The target is an SH3 domain-containing protein from Streptomyces: MPNTSPRTSPRTLRALTTAFLVAAAALAGPATATAQPELAAQPAVSRAAATGFTEVHVWATDVNVRNGASGAPAETCRAYPSRQNCGVVATLSQTTVTAYCQKQGELISDAGYSSRWWTYVEAPNRYWGWVNNVYITGDEHLAHVDDCTF

The starting design is a 94-residue minibinder: NLALEMPIRGLGKPTYKVRVYKTEDGSKWVLEIYDENGKLLFREERKSIEEIKKVFEKEIKKQMGLTEEQAKEPFIEFQIKAVKKNIDEFAAEQ

In silico complex, binder last:
């Protein structure tokens, strides 16, 4: 005896079905909308939006991510990354982050390592900023991170 | 008609999909922006690729929720520039 009684709430189907039915109604809309199958059947070519992005690992704890306020301070900071030109905007601890590029700035020496190279990285709070390579896993000049063109 | 598709990343790592193609009659260009789950966020038609590029830059910054300061980040500026370059190259191939 097949028992296929619907125990699921009709509200779940109603909410999703209503959203799709509205989209389907828009697809069947009056003056301009006979092209909806084009989106599903249309051939496409994919291209990368940008290159150069990679990941780096910050091995240390409470590592300062540095930048400057929008405008001249940020420009001064990125022209020569340094503790003097760049204030702290975030910290990173033992985490992997997106990196864009690296360039030379102030020599930082810490924990028996030193580097003039600073890497521009994404911070978790939607900021970007500079981290000295001393605190990044790898050599003082990271082989897998592009040099900045600015 | 062939569509160009490109991913682009926001500051909090949301990824958007940008689509550009000609209308079926070839008279206009279409810009579409989708969120990371495939939901359509924006669709506009313009007569020229130059207008599509302008609309793209304005709208993608809005969708990403960027302040004026955040929009000047090199990560954002370079991606926008790369998308515009790809749009120009794609249009020239059509």
């Amino acid at each position: 005896m097949p028992n296929t009684s619907p125990r699921t709430s009709p509200r779940t189907l109603r909410a999703l079905t209503t959203a799709f039915l509205v989209a389907a109604a828009a697809l069947a809309g009056p003056a301009t909308a006979t092209a909806q199958p084009e989106l599903a059947a249309q051939p496409a070519v994919s291209r990368a939006a940008a290159t150069g992005f990679t990941e780096v690992h910050v091995w240390a704890t409470d590592v300062n991510v540095r930048n400057g306020a929008s405008g001249a301070p940020a420009e001064t900071c990125r022209a020569y990354p340094s503790r003097q030109n760049c204030g702290v905007v975030a910290t990173l601890s033992q985490t992997t982050v997106t990196a864009y590029c690296q360039k030379q700035g102030e020599l930082i020496s810490d924990a028996g390592y030193s580097s003039r190279w600073w890497t521009y990285v994404e911070a978790p709070n939607r900021y970007w900023g500079w981290v000295n390579n001393v605190y990044i896993t790898g050599d003082e000049h990271l082989a897998h991170v592009d040099d900045c063109t600015f | 008609n062939l569509a160009l598709e490109m991913p682009i990343r926001g500051l909090g790592k949301p990824t958007y999909k940008v689509r550009v193609y000609k209308t079926e009659d070839g008279s206009k260009w279409v810009l579409e922006i989708y969120d990371e789950n495939g939901k359509l966020l924006f669709r506009e038609e313009r007569k020229s690729i130059e207008e599509i590029k302008k609309v793209f830059e304005k709208e993608i910054k809005k969708q990403m929720g960027l302040t004026e300061e955040q929009a000047k980040e090199p990560f954002i500026e370079f991606q926008i520039k790369a998308v515009k370059k790809n749009i120009d190259e794609f249009a020239a191939e059509q």

The site comprises the target's stretch from Q42 to A50, its aromatic residues F53, Y100, Y120, W128 and F150, and its polar or charged R78, T98, E122 and R126. All structures and effects on binding here are estimates from computation, not measurements. Each trial alters the incumbent, the best design so far.

## Trial 1

Q: Does F78W+N86K make binding tighter or looser than in the starting design?

A: Looser, by prediction, so both substitutions are dropped. Both lie in the binder's third helix. Neither design can be placed reliably on the target, so contacts cannot explain the difference.

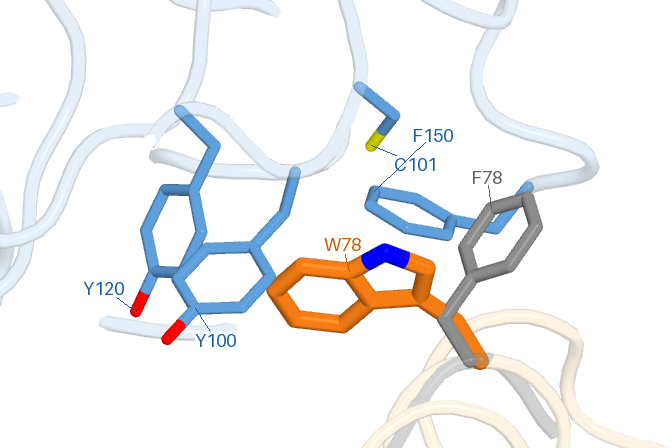
F78W near target Y100, Y120 and F150, with the old binder overlaid on the new pose, the old side chain gray, the new orange and target residues blue. Throughout, dashed lines are the polar contacts of just the one model drawn; the text goes by what most predictions agree on, which may be fewer bonds.

## Trial 2

Q: What does F78D do to affinity?

A: Predicted affinity rises greatly, making this the incumbent. The binder now takes a definite position, with D78 in its third helix touching and hydrogen-bonding to target Y100. A carboxylate can accept a hydrogen bond from a tyrosine hydroxyl, which plausibly supplies an anchor that phenylalanine could not.

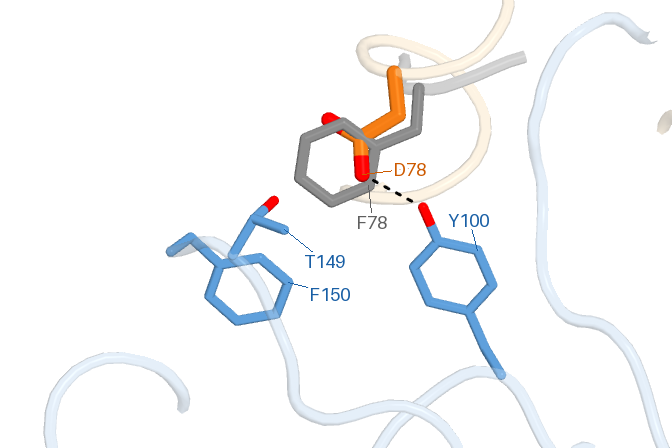
F78D beside target Y100, T149 and F150.

## Trial 3

Q: Where does R9H stand relative to the incumbent?

A: Far behind in predicted binding, so R9 stays. From the binder's first strand, this arginine rests on target F53 and forms a salt bridge with target E122. Histidine is shorter and mostly uncharged, so it probably cannot do both jobs, and the binder's placement becomes uncertain.

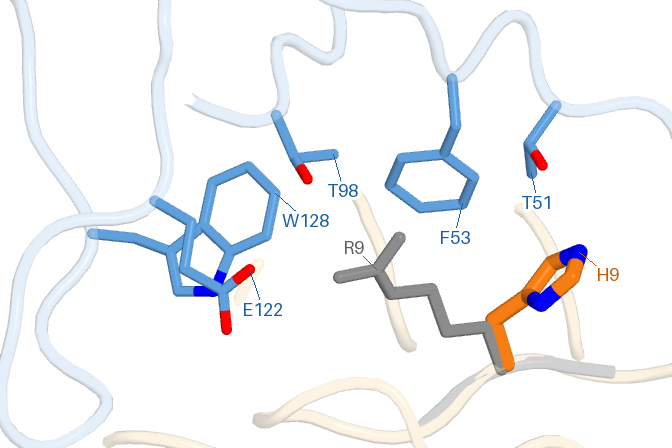
R9H overlaid on the earlier pose, near target F53, E122 and W128.

## Trial 4

Q: Would Y21Q hurt the binder's grip?

A: Yes, it is predicted to weaken binding and is discarded. Y21, in the binder's second strand, lies against target Q42, which glutamine only grazes. Binder A3 and R19 also lose their contacts with Q42, although binder Q79 gains one with target F53. The broad ring may hold Q42 in place for its other partners.

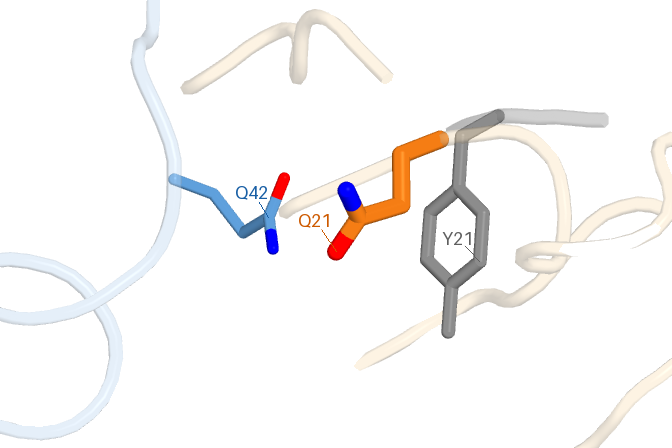
Y21Q beside target Q42.

## Trial 5

Q: Is A3G+P74F+A82P neutral for binding?

A: No, it is predicted to be very harmful, and the incumbent stands. Binder A3 pairs its backbone with target P43 and V45. In the binder's third helix, P74 meets target Y120 and F150, and A82 meets target A49. The variant has no dependable placement. Glycine could loosen the strand, phenylalanine crowd the aromatics or proline kink the helix, but these effects cannot be separated.

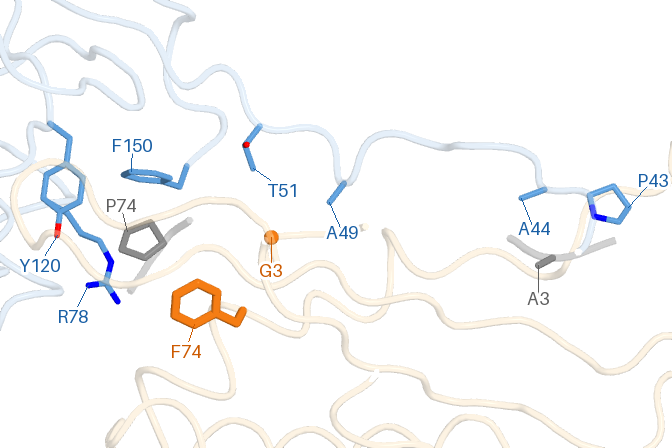
A3G and P74F overlaid on the earlier pose, near target P43, A44, Y120 and F150.

## Trial 6

Q: Does the L4T+D78W variant bind more tightly or more loosely?

A: Much more loosely, as modelled, and it is set aside. The incumbent's L4, in the first strand, leans on target R47, while its D78 hydrogen-bonds to target Y100. Like the earlier designs with an aromatic residue at 78, the variant finds no clear position. That points to the lost aspartate, though L4T may contribute.

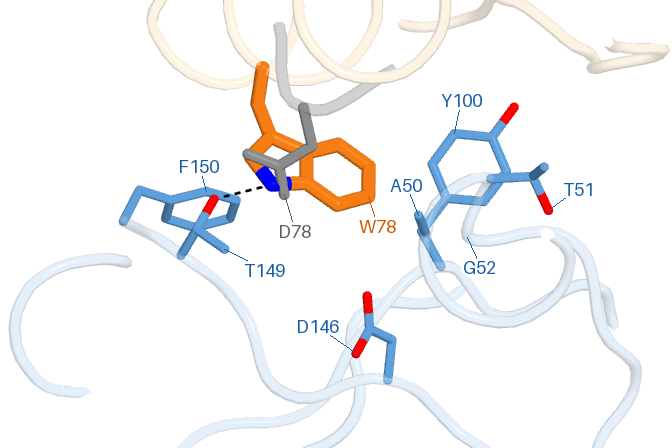
D78W near target A50, Y100 and F150.

## Trial 7

Q: How does F75N affect affinity?

A: Computed affinity falls sharply, so the incumbent is unchanged. F75 reaches from the binder's third helix into a cluster of target F53, Y100, Y120 and W128. Small, polar asparagine probably cannot fill this hydrophobic space, and no convincing complex emerges.

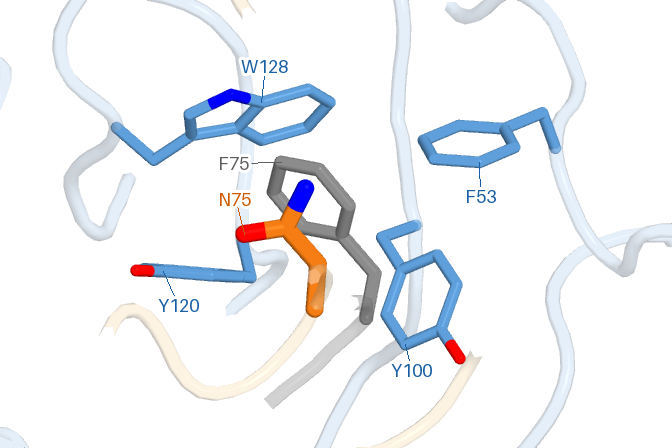
F75N among target F53, Y100, Y120 and W128.

## Trial 8

Q: Where does L2E+K72T+F75Y stand against the incumbent?

A: Ahead in predicted binding, and all three substitutions carry forward. Binder Y75 keeps the aromatic contacts and adds a hydrogen bond to target W128. Near the binder's N-terminus, E2 retains leucine's contacts with target A44 and V45 but not P43. T72, in its second helix, stays marginal, brushing target S70 and R78. Binder Q79 also gains contact with target F53. The new hydroxyl may help, but its effect is not isolated.

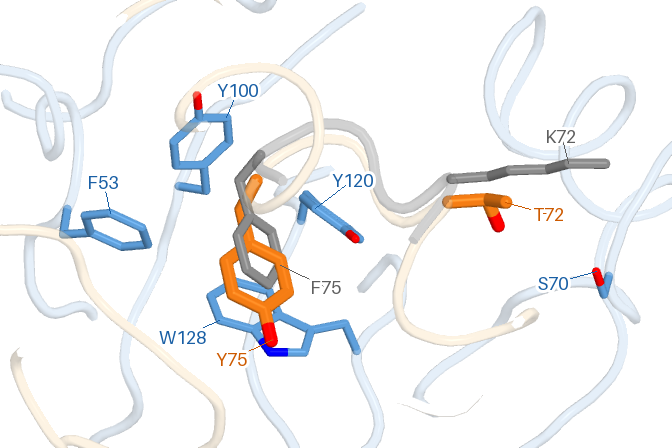
F75Y and K72T with target F53, S70, Y100, Y120 and W128.

## Trial 9

Q: Would A3M+M6N hurt the binder's grip?

A: Yes, severely according to the prediction, and neither is kept. In the binder's first strand, A3 sits against target Q42 and M6 against target R47. The variant loses its defined position. Methionine may be too bulky at 3, or asparagine too short and polar at 6 to cover the arginine's hydrocarbon stem.

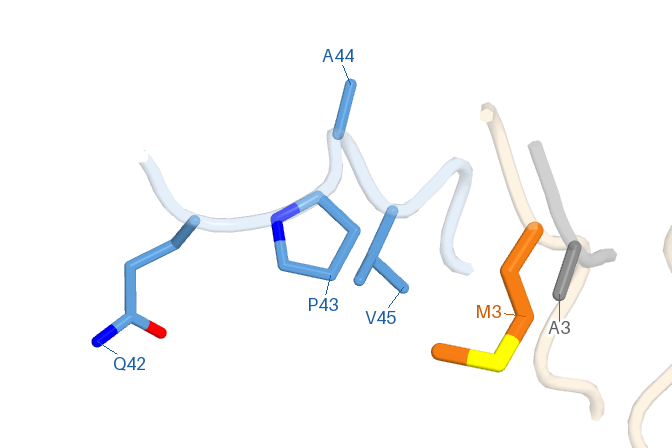
A3M beside target Q42, P43, A44 and V45.

## Trial 10

Q: Is T72A+A82S a neutral change?

A: No, expected binding is far weaker, and the pair is dropped. Binder T72 hardly reaches the target, whereas binder A82 rests on target A49. The variant cannot be placed with confidence. Serine is more polar and less favorable in helices than alanine, making A82S the likelier cause, though it is not tested alone.

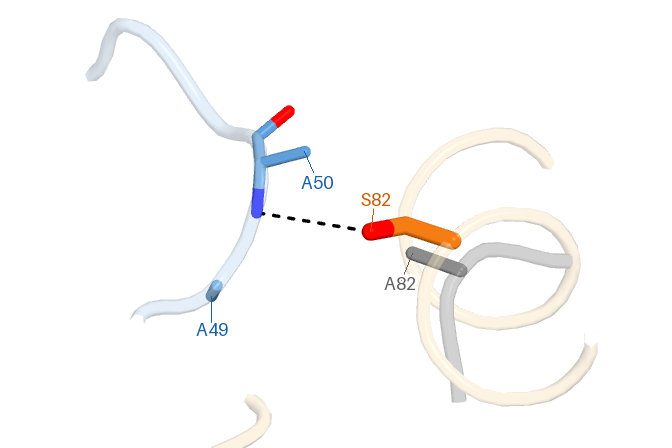
A82S beside target A49 and A50.

## Trial 11

Q: Does A3V tighten or loosen binding?

A: It loosens predicted binding greatly, so alanine stays. Valine preserves the contact with target Q42 and the backbone hydrogen bonds to target P43 and V45. However, binder E2 parts from target A44 and V45, and binder Y21 from target Q42. The branched side chain may displace its neighbors, although these changes only partly explain so large a loss.

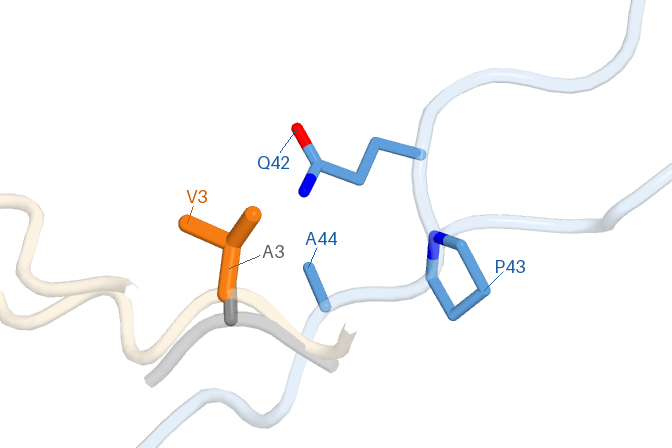
A3V beside target Q42, P43 and A44.

## Trial 12

Q: What is the effect of L4I+E5K+G12K on affinity?

A: Modelled affinity drops steeply, and all three are rejected. In the incumbent's first strand, L4 touches target R47 and E5 pairs its backbone with target V45 and R47. The backbone of its loop residue G12 hydrogen-bonds to target E122. The variant has no settled position. Lysine at 5 might repel target R47, while the other substitutions could disturb strand packing or loop shape.

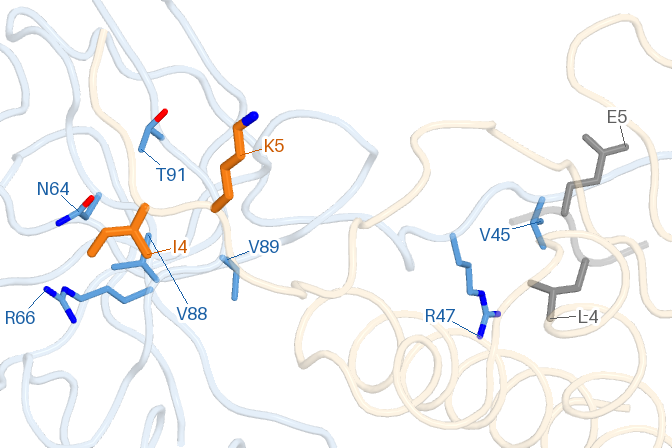
E5K and L4I overlaid on the earlier pose, near target V45, R47 and R66.

## Trial 13

Q: Where does Y75M stand relative to the incumbent?

A: Ahead in computed binding, so it takes over. Methionine gives up the hydrogen bond to target W128 but still contacts the whole aromatic cluster. Binder L11 moves from target R126 to W128, gaining a backbone hydrogen bond, and the backbone of binder M64 bonds to R126. Binder G12 and E73 lose their bonds to target E122 and N67, respectively. Hydrophobic bulk at 75 apparently matters more than a ring, and flexibility may help the surroundings settle.

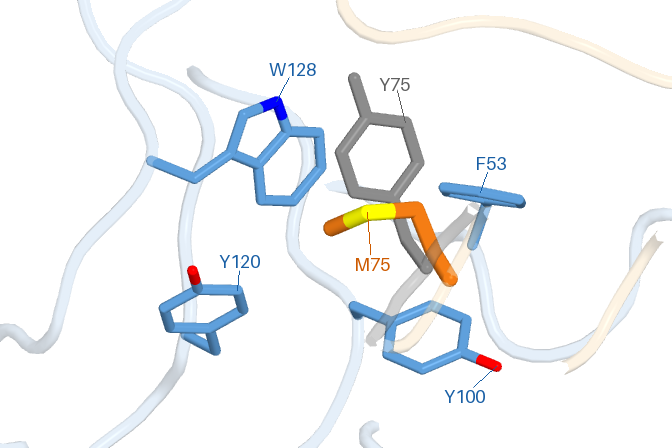
Y75M among target F53, Y100, Y120 and W128.

## Trial 14

Q: Would L66H+E69Q+E89Q weaken the binder's hold?

A: Yes, the predicted loss is large, and none is retained. In the incumbent, loop residue L66 skims target R126, E69 in the second helix hydrogen-bonds to target S70, and E89 in the third forms a salt bridge with target R47. None of the replacements keeps a consistent contact. The binder also shifts, its A3 backbone trading target P43 for R47. Losing negative charge may contribute to this slip.

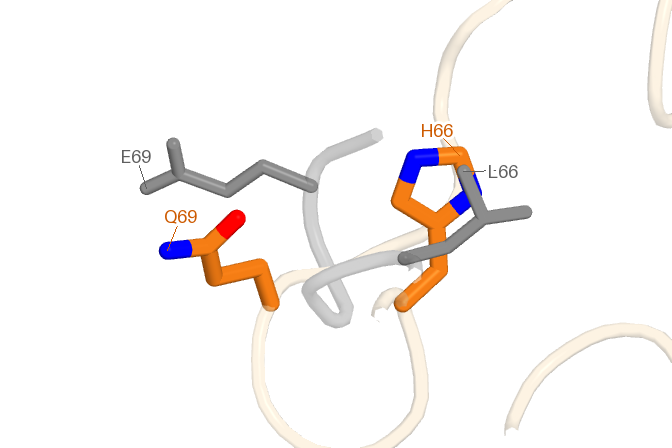
E69Q and L66H, with the old binder overlaid on the new pose and no target residue near enough to draw.

## Trial 15

Q: Is Q79E neutral as far as binding goes?

A: No, it is predicted to be highly detrimental, so glutamine stays. Q79, in the binder's third helix, lies against target A50 and F53, and with glutamate the complex becomes uncertain. The shapes are similar, so the likely problem is a charge against nonpolar surface, next to the binder's already negative D78.

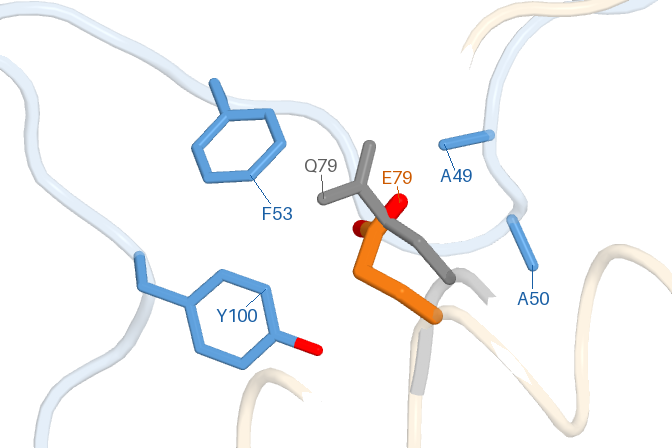
Q79E near target A49, A50, F53 and Y100.

## Trial 16

Q: Does the T72K+E89D variant bind more tightly or more loosely?

A: More tightly, by prediction, and it becomes the incumbent. The restored binder K72 just reaches target R78, where T72 had no lasting contact. The shorter binder D89 gives up the salt bridge and only grazes target R47, and binder E69 loses its packing against target S70. These contacts do not explain the gain.

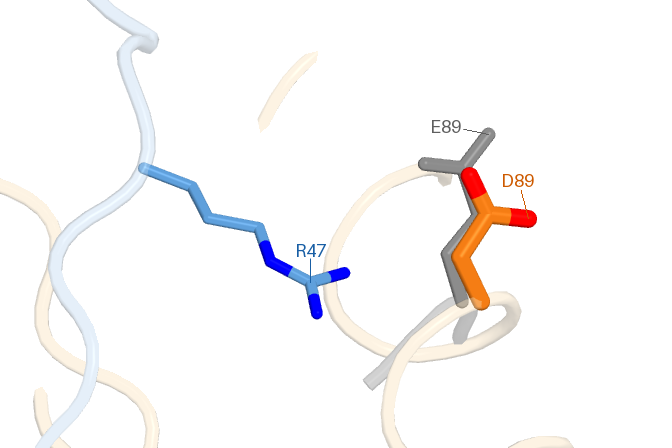
E89D beside target R47.

## The resulting design

The best design overall comes from trial 16 and differs from the start by L2E+F75M+F78D+E89D. It is predicted to bind far better, with a confidently modelled interface.

Its sequence is: NEALEMPIRGLGKPTYKVRVYKTEDGSKWVLEIYDENGKLLFREERKSIEEIKKVFEKEIKKQMGLTEEQAKEPMIEDQIKAVKKNIDDFAAEQ

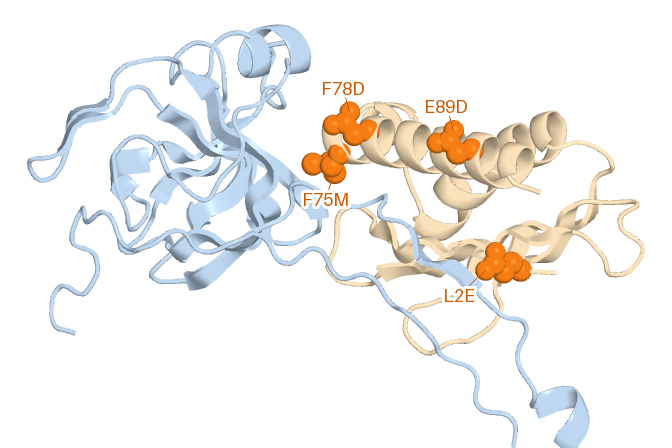
The final complex, with the target pale blue, the binder pale orange and side chains that differ from the start as orange spheres.

## What this target wants

The predictions favor a binder strand whose backbone, at positions 3 and 5, pairs with target P43, V45 and R47. They prefer small alanine at 3, arginine at 9 to span target F53 and E122, and tyrosine at 21 against target Q42. The binder's hydrophobic L4 and M6 cover target R47, though neither is tested alone.

They also favor a helix lying across the target's aromatic cluster. Binder position 78 does best with aspartate, which hydrogen-bonds to target Y100. Position 75 calls for a sizeable hydrophobic side chain, with methionine ahead of tyrosine, and 79 for neutral glutamine. Binder P74 and A82 add compact contacts. Acidic residues near target R47 appear compatible, but a salt bridge from binder position 89 is dispensable in the final design, where binder E93 makes one.

The predictions argue against extra bulk at binder position 3, histidine at 9, glutamine at 21, a small polar residue at 75, aromatics at 78 and negative charge at 79. Replacing binder A82 also looks risky, although that evidence comes only from combined substitutions.